# Mutating a minibinder against an EthD domain-containing protein

The starting design was an 88-residue minibinder set against a largely helical patch of its target, an EthD domain-containing protein from Alphaproteobacteria.

Target sequence: MVKLTYIIFPRPDLDREEARRRWMEDHGALMEKHAATLRVARYVQTPHVADPLEEVMASARGIECRSPLGMAEIYWASREDLEFSFQDRDGRRAYRELVEDEKRFATATLSPWLGSEREVIAHGAGA

Starting binder: FNFVYAIFSFMPLPDDEALIEDMAEAGDEQVEKVKAGADPEEARRELLRAFRRLARKHGYDPEDLPLEEIAGALINVAEKIYVKGEYQ

Predicted starting complex, target first:
Amino acid sequence: MVKLTYIIFPRPDLDREEARRRWMEDHGALMEKHAATLRVARYVQTPHVADPLEEVMASARGIECRSPLGMAEIYWASREDLEFSFQDRDGRRAYRELVEDEKRFATATLSPWLGSEREVIAHGAGA
Amino acid sequence: FNFVYAIFSFMPLPDDEALIEDMAEAGDEQVEKVKAGADPEEARRELLRAFRRLARKHGYDPEDLPLEEIAGALINVAEKIYVKGEYQ
């Protein structure tokens, strides 16, 4: 599998709960609508819920804590499926709809990140 | 992999496949020139001129489309891949 990861930051002019709802509910539904067209195999949203342990862990490393809306992870079964999604007219239209929807809640993302997971510790049955 | 279509996927372009195909051909031409050693800034200017001409040809006002942004992104990616060797 190929995974795209990105971290989403909210528009500063928007209430955080409304930005979260637009991202998770509206944008989530839009991604679900277009998943087959884009050949997306898996889509995962991890909402950021502030936790004081984040401040501890960041301070331990000398870094500042950030406050994103959350993290999105998008999976394709193969590189070929990802590439097809850009070359397909319906795929390009779906991407444009998704990008326009992002403007309703997001102001910036950190650098997009493509890769394949390496599962170092598998969460299996302890049996 | 032809990254030209990938860039178009994230830009507010009209749903006009004839325009998209013409823009992709122009983009491919300038990317090949950069790969062959052409000055990236000159390639960007030539590509923008081609995009503006193509927009008019297909009945669009060039000022209504993000043509400078698209031309810049195409050439920047080509420069990073083929000139600076960041992904080779």
């Amino acid at each position: 599998m190929v995974k795209l990861t990105y971290i989403i930051f909210p528009r500063p002019d928007l209430d955080r709960e409304e930005a979260r709802r637009r991202w998770m509910e509206d944008h989530g539904a839009l991604m679900e609508k277009h998943a087959a067209t884009l050949r997306v195999a898996r889509y995962v949203q991890t909402p950021h819920v502030a936790d004081p342990l984040e401040e501890v862990m960041a301070s331990a490393r000398g870094i500042e804590c950030r406050s994103p809306l959350g993290m999105a992870e998008i999976y394709w079964a193969s590189r070929e499926d990802l590439e097809f999604s850009f070359q397909d007219r319906d795929g390009r239209r779906a991407y444009r709809e998704l990008v326009e929807d992002e403007k309703r809640f997001a102001t910036a993302t950190l650098s997009p990140w493509l890769g394949s997971e390496r599962e170092v510790i598998a969460h299996g049955a302890g049996a | 992999f032809n990254f030209v279509y990938a860039i178009f996927s994230f830009m507010p372009l009209p749903d006009d496949e004839a325009l998209i195909e013409d823009m992709a051909e122009a983009g491919d031409e300038q990317v090949e020139k950069v790969k062959a050693g052409a000055d990236p800034e000159e390639a960007r200017r030539e590509l923008l001129r081609a995009f503006r001409r193509l927009a008019r040809k297909h009945g669009y006002d060039p000022e209504d489309l993000p043509l400078e942004e698209i031309a810049g992104a195409l050439i920047n990616v080509a420069e990073k891949i083929y000139v600076k060797g960041e992904y080779q």

Binder Phe1 rested on target Glu83. From the binder's first helix, Tyr5 lay against target Arg92, while Ala6, Ser9 and Phe10 together covered target Phe86, Tyr95 and Val99. Binder Asp15 and Glu17 formed salt bridges with target Arg89 and Arg92, respectively.

All structures and outcomes here are predictions, with no affinity measurements behind them. Each candidate was made from, and compared with, the baseline, meaning the best binder up to that point.

1. Tyr5 to Phe and Phe10 to Ser altered the first helix, where Tyr5 touched target Arg92 and Phe10 touched target Phe86, Tyr95 and Val99. The calculation strongly disfavored the pair and gave no reliable bound structure. Losing a ring from the hydrophobic patch was a plausible cause, although the missing tyrosine hydroxyl may also have mattered.

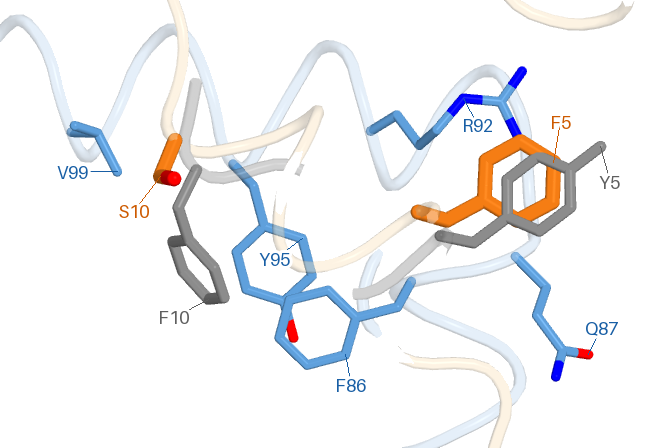
Tyr5 to Phe and Phe10 to Ser (old side chains gray, new orange), with target Phe86, Gln87, Arg92, Tyr95 and Val99 (blue). Dashes in these pictures mark polar contacts in a single prediction; some don't hold up in repeat predictions, and the text doesn't count them.

2. Met11 to Glu changed a residue that grazed target Arg96, and Glu17 to Arg one that lay against target Arg89 and paired with Arg92. The predicted effect was strongly negative, and the binder could not be placed with confidence. An arginine facing two target arginines probably turned attraction into repulsion.

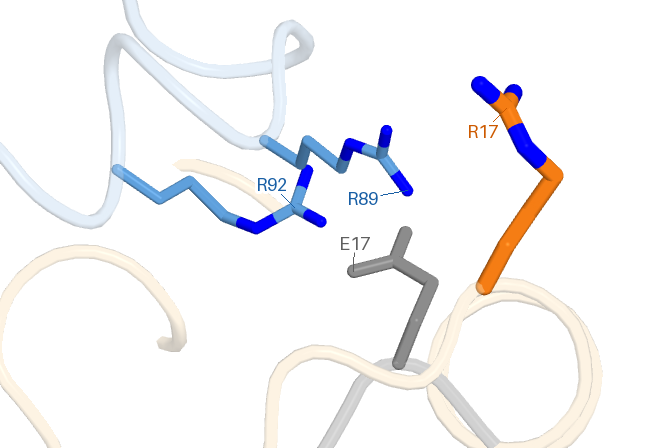
Glu17 to Arg, with target Arg89 and Arg92.

3. Ala6 to Val and Ser9 to Val enlarged two small residues on target Phe86, the serine also touching Tyr95. The pair was predicted to be beneficial and entered the baseline. Both valines kept those contacts, and Val9 added packing on target Arg92 and a backbone hydrogen bond to Arg96. Binder Phe1 and Tyr5 reached target Gln87, although Phe10 left target Phe86 and Tyr95, and Asp15 lost a backbone hydrogen bond to target Arg89. The added nonpolar bulk probably fitted the aromatic patch more snugly.

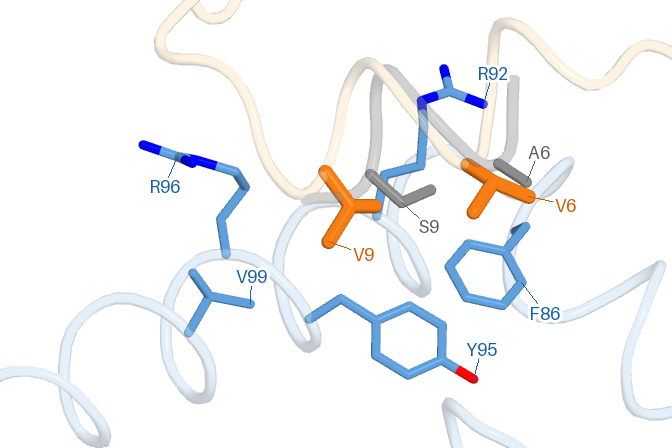
Ala6 to Val and Ser9 to Val, with target Phe86, Arg92, Tyr95 and Arg96.

4. Phe1 to Leu, Asn2 to Gly and Asp15 to Tyr changed three loop residues. Phe1 covered target Glu83, Phe86 and Gln87, Asn2 brushed that glutamine, and Asp15 paired with target Arg89 and Arg93. The candidate was disfavored by the calculation and had no dependable placement. Tyrosine cannot replace an acid's salt bridges, which may explain part of the loss.

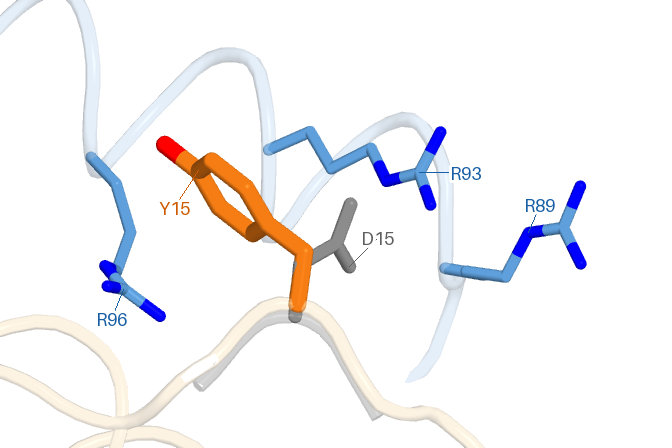
Asp15 to Tyr, with target Arg89, Arg93 and Arg96.

5. Phe1 to Tyr, Tyr5 to Arg and Asp15 to Gly came together. The two rings shared target Phe86 and Gln87, Tyr5 also met target Arg92, and Asp15 held its salt bridges. The set was predicted to be strongly deleterious, leaving the complex uncertain. Adding positive charge while removing an acid presumably suited this arginine-rich surface poorly.

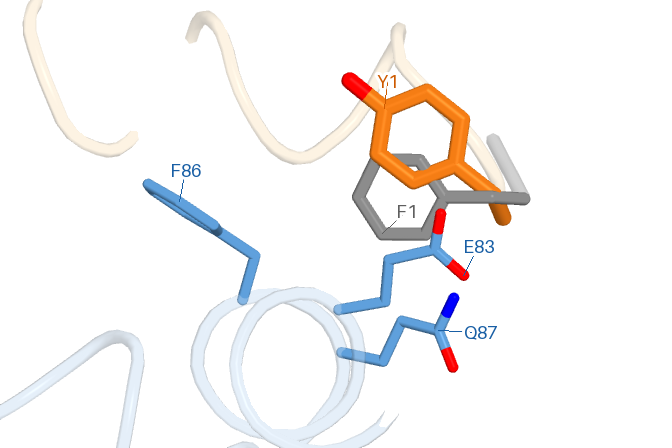
Phe1 to Tyr, with target Glu83, Phe86 and Gln87.

6. Phe1 to Asp replaced the ring on target Glu83, Phe86 and Gln87, while Ile20 to Met changed a second-helix residue just within reach of target Arg92. The predicted effect was negative. Met20 settled against that arginine, and the backbones of binder Phe8 and Leu13 bonded to target Arg96 in place of Val9, but Asp1 held no lasting contact. Lost ring packing and repulsion from target Glu83 may have outweighed the gains.

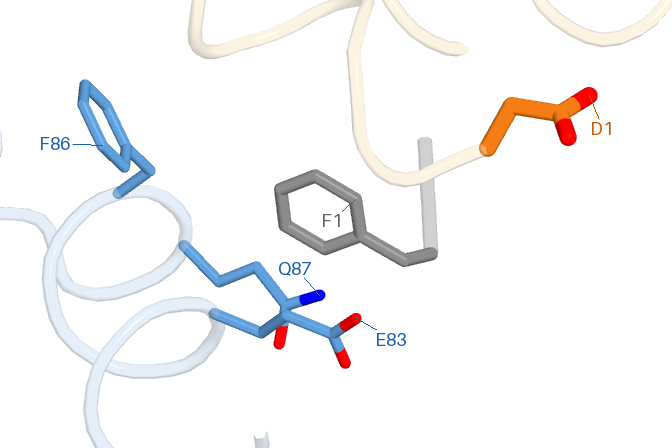
Phe1 to Asp, with target Glu83, Phe86 and Gln87.

7. Phe8 to Ala shortened a first-helix residue that grazed target Arg96, and Gln30 to Met changed one off the interface in the second helix. The calculation favored the pair, and both were kept. The backbones of Ala8 and Leu13 took over from Val9 in hydrogen bonding to target Arg96. Binder Asp15 regained its backbone bond to target Arg89 and leaned on Arg93. Removing the ring may have let the helix and loop settle, though Met30 could have contributed.

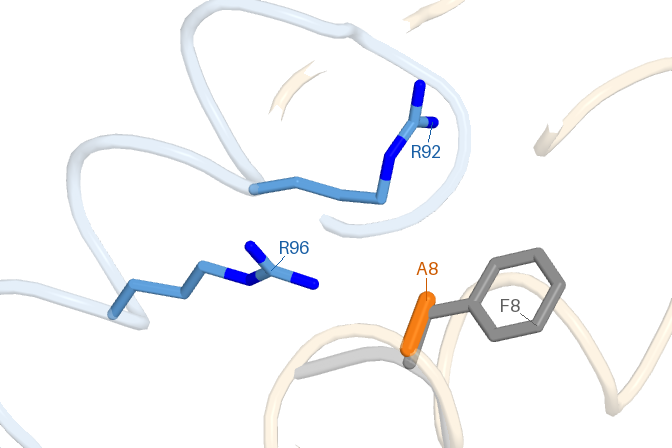
Phe8 to Ala, with target Arg92 and Arg96.

8. Pro12 to Gly, in the loop after the first helix, accompanied Gly27 to Ala in the second helix. Neither old residue steadily touched the target. The predicted effect was positive, and both mutations were carried forward. The new residues also stayed clear, but binder Phe10 returned to target Phe86. A more pliable loop or a steadier helix could have been responsible.

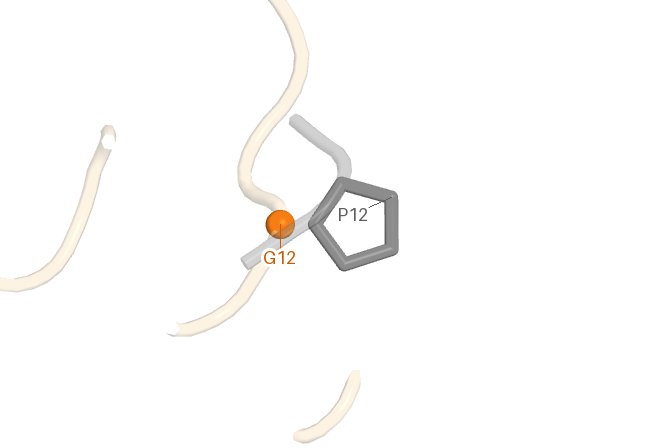
Pro12 to Gly, with no target residue near enough to draw.

9. Arg49 to Glu and Leu74 to Phe changed residues in the third and fourth helices, both off the interface. The candidate was disfavored by the calculation. Neither replacement engaged the target, so the contacts did not explain the result.

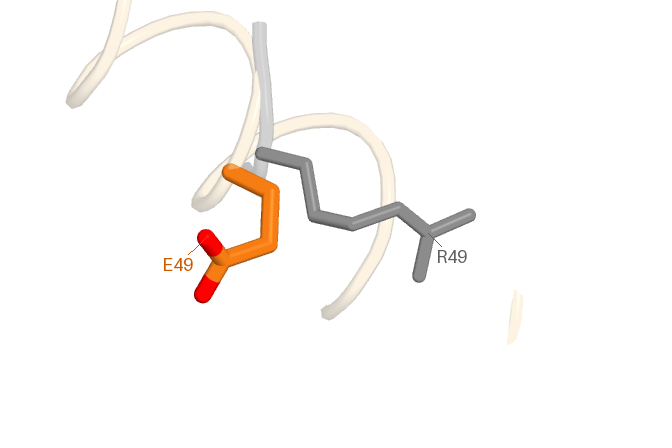
Arg49 to Glu, with no target residue nearby.

10. Tyr5 to Glu and Phe10 to Gln replaced two rings on target Phe86, the first also touching Gln87 and Arg92, the second Val99. The pair was predicted to be strongly deleterious, and no trustworthy complex emerged. Even near an arginine, an acid and an amide apparently could not stand in for aromatic packing.

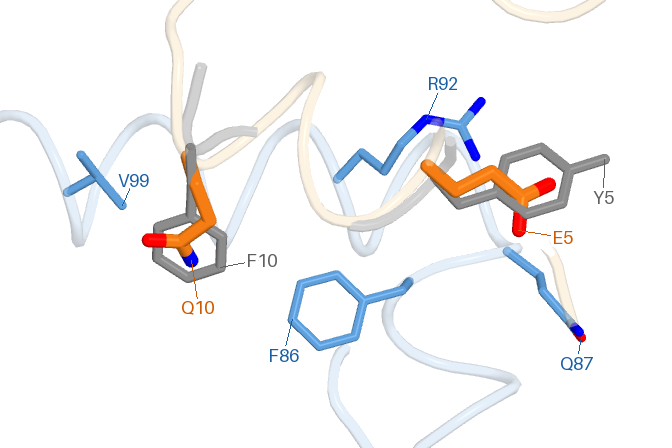
Tyr5 to Glu and Phe10 to Gln, with target Phe86, Gln87, Arg92 and Val99.

11. Ala8 to Phe, Asp15 to Gln and Glu17 to Leu were combined. The alanine's backbone bonded to target Arg96, while the acids paired with target Arg89, Arg92 and Arg93. The calculation strongly disfavored this candidate and left its placement unresolved. Neutralizing both acids was the likely cost, perhaps compounded by the bulk at position 8.

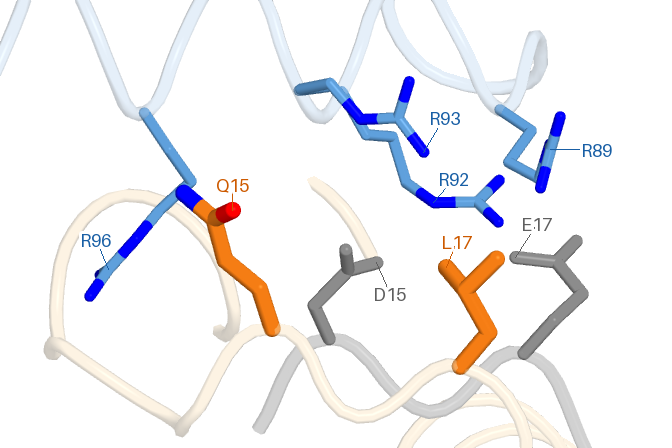
Asp15 to Gln and Glu17 to Leu, with target Arg89, Arg92, Arg93 and Arg96.

12. Phe1 to Met and Tyr5 to Ile exchanged the rings over target Phe86 and Gln87 for nonaromatic, hydrophobic side chains. The predicted effect was strongly negative, with no reliable binding geometry. This suggested that a flat ring, or the tyrosine hydroxyl, offered something that hydrophobicity alone did not.

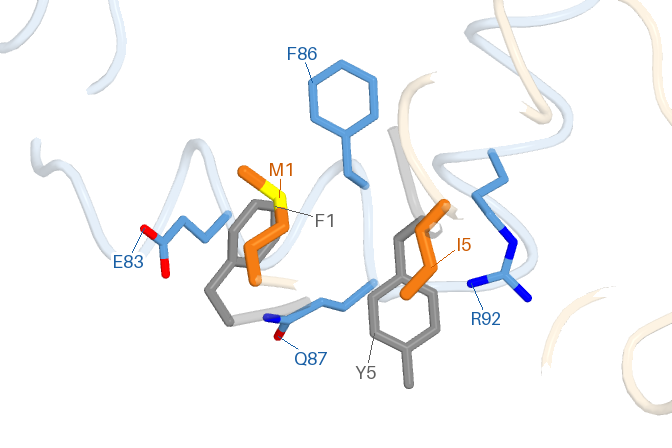
Phe1 to Met and Tyr5 to Ile, with target Glu83, Phe86, Gln87 and Arg92.

13. Phe10 to Leu changed a residue on target Phe86 and Val99, and Ile20 to Gln one that now rested on target Arg92. The pair was strongly disfavored by the calculation. Leu10 only skimmed target Val99. Gln20 hydrogen bonded to target Arg92, but binder Glu17 lost its salt bridge there, and the backbone bonding to target Arg96 shifted from binder Ala8 and Leu13 to Val9. The new bonds probably could not repay the lost packing and charge pairing.

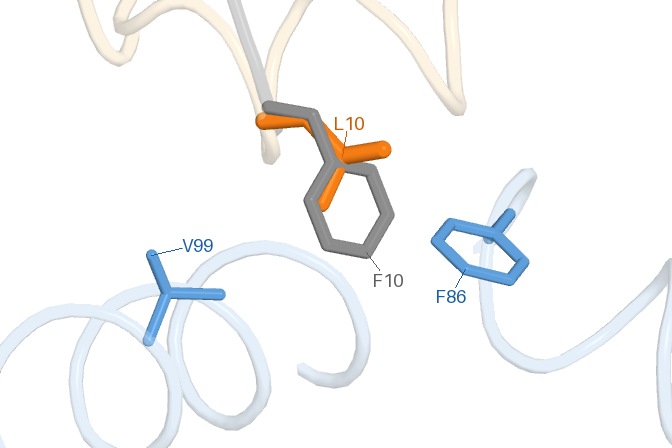
Phe10 to Leu, with target Phe86 and Val99.

14. Phe1 to Lys and Tyr5 to Asn replaced the rings spanning target Glu83, Phe86, Gln87 and Arg92. The candidate was predicted to be strongly deleterious and could not be confidently positioned. Any attraction between the lysine and target Glu83 seemed insufficient to offset the missing aromatic surface.

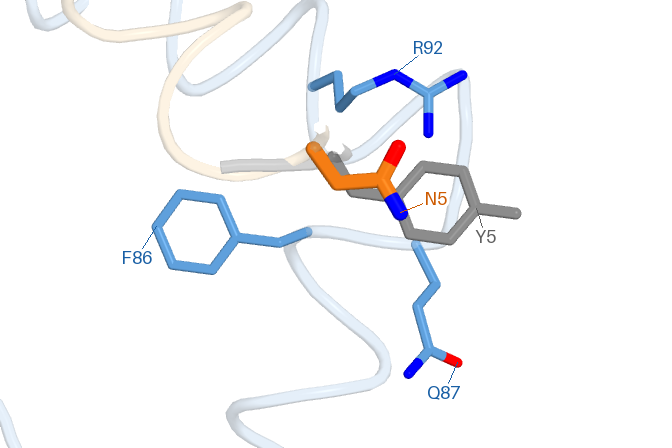
Tyr5 to Asn, with target Phe86, Gln87 and Arg92.

15. Ala8 to Phe enlarged a residue whose backbone bonded to target Arg96, while Leu67 to Val changed a fourth-helix residue off the interface. The predicted effect was strongly negative. Neither new residue held a target contact, binder Phe1 and Tyr5 both left target Gln87, and Tyr5 also left target Phe86. The added ring may have shifted the first helix, or the valine may have disturbed the fold.

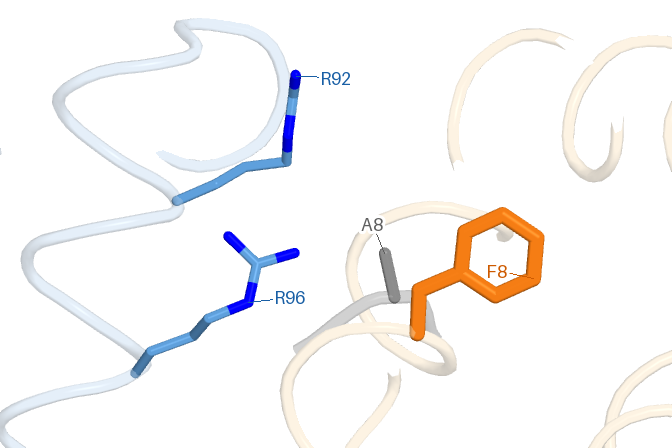
Ala8 to Phe, with target Arg92 and Arg96.

16. Phe1 to Leu and Val9 to Ser altered two partners of target Phe86, the valine also touching Arg92 and Tyr95. The calculation strongly disfavored them. Leu1 retained target Glu83 and Gln87, and Ser9 hydrogen bonded to the backbone of target Arg92, but positions 1, 5 and 9 all lost their packing on target Phe86. Uncovering that ring was the probable cause.

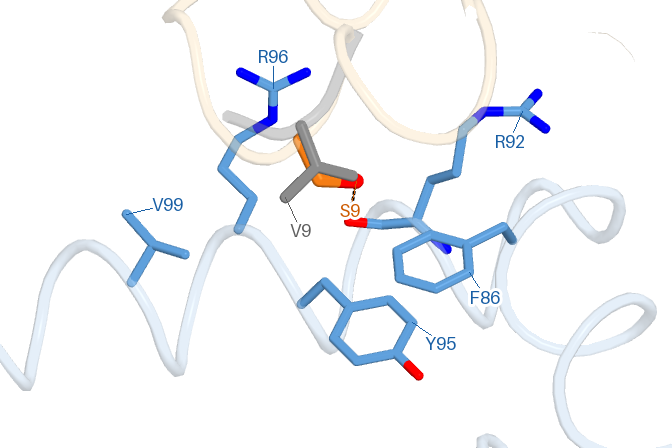
Val9 to Ser, with target Phe86, Arg92, Tyr95 and Arg96.

17. Phe3 to Tyr in the first helix, Asp61 to Ser in a loop and Ile70 to Met in the fourth helix involved no residue in steady contact with the target. The set was predicted to be beneficial and became part of the baseline. The replacements also lay off the interface, leaving the gain unexplained by contacts.

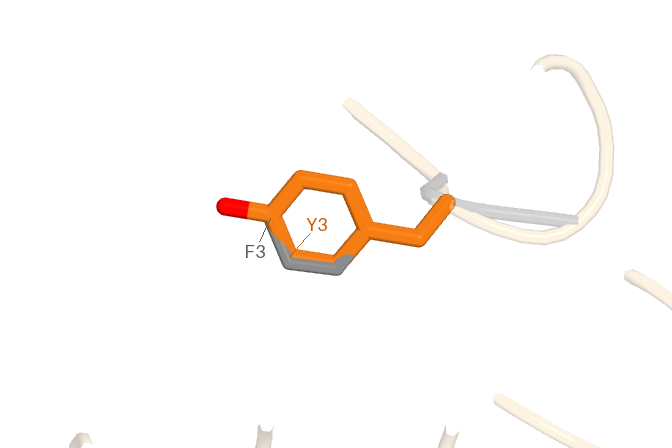
Phe3 to Tyr, with no target residue nearby.

18. Phe1 to Gln replaced the ring on target Glu83, Phe86 and Gln87, and Glu17 to Met the acid paired with target Arg92. The predicted effect was strongly negative, with no dependable bound structure. Giving up aromatic packing and a salt bridge together was probably too costly.

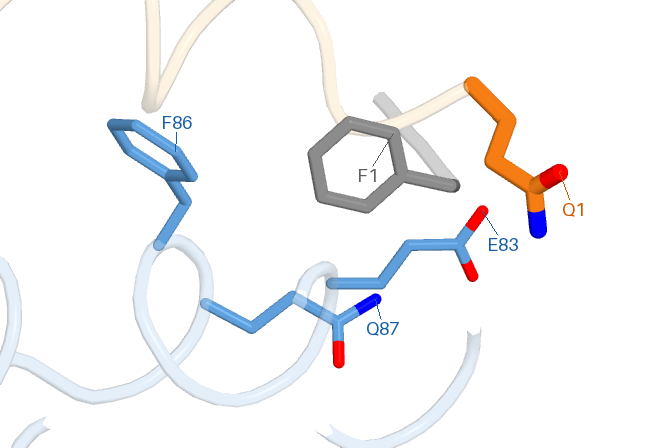
Phe1 to Gln, laid onto the earlier design's pose, with target Glu83, Phe86 and Gln87.

19. Val6 to Ala, Ala8 to Phe and Gly12 to Pro restored three starting residues. Val6 touched target Phe86, while Ala8 bonded to target Arg96 and Gly12 grazed it. The candidate was disfavored by the calculation. Ala6 and Phe8 preserved their predecessors' contacts, but Pro12 made no lasting one, and binder Asp15 lost its backbone bond to target Arg89. A stiffer loop or a looser helix fit might have been responsible.

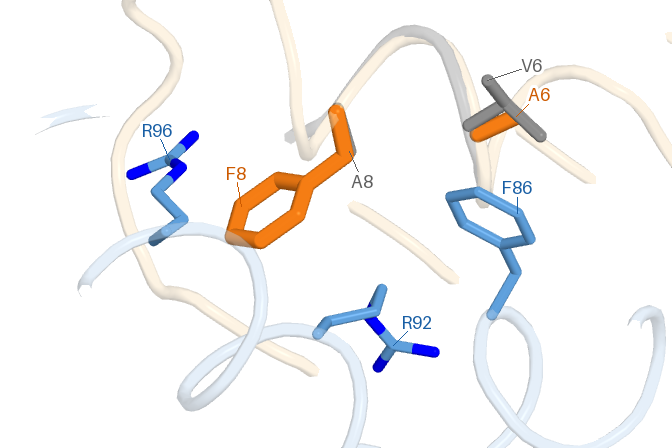
Val6 to Ala and Ala8 to Phe, with target Phe86, Arg92 and Arg96.

The best design overall was candidate 17, which the calculation strongly favored over the start. It carried Tyr3, Val6, Ala8, Val9, Gly12, Ala27, Met30, Ser61 and Met70.

Final binder: FNYVYVIAVFMGLPDDEALIEDMAEAADEMVEKVKAGADPEEARRELLRAFRRLARKHGYSPEDLPLEEMAGALINVAEKIYVKGEYQ

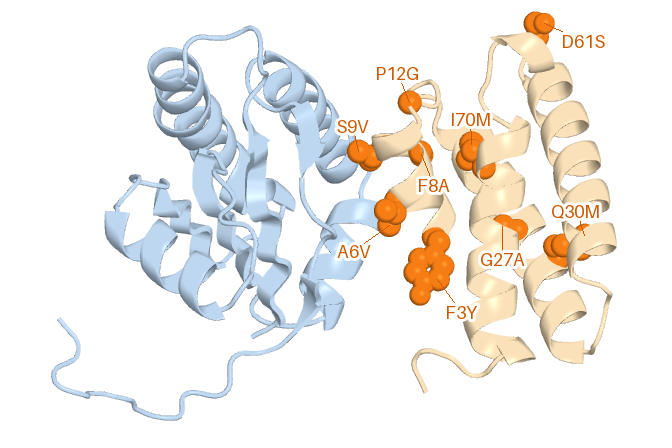
The final complex, with the target pale blue, the binder pale orange and side chains that differ from the start as orange spheres.

Against this target, the predictions favored a binder that surrounded target Phe86 with aromatic and nonpolar side chains: rings at Phe1, Tyr5 and Phe10, and compact valines at positions 6 and 9. Alongside these, they favored the acids Asp15 and Glu17 facing target Arg89, Arg92 and Arg93, and a small residue at position 8, whose backbone joined that of Leu13 in bonding to target Arg96.

They disfavored candidates that replaced those rings, even with similar residues, neutralized or reversed the acids, or restored phenylalanine at position 8 or serine at position 9. Because the mutations always came in groups, each preference for a single position remained an inference.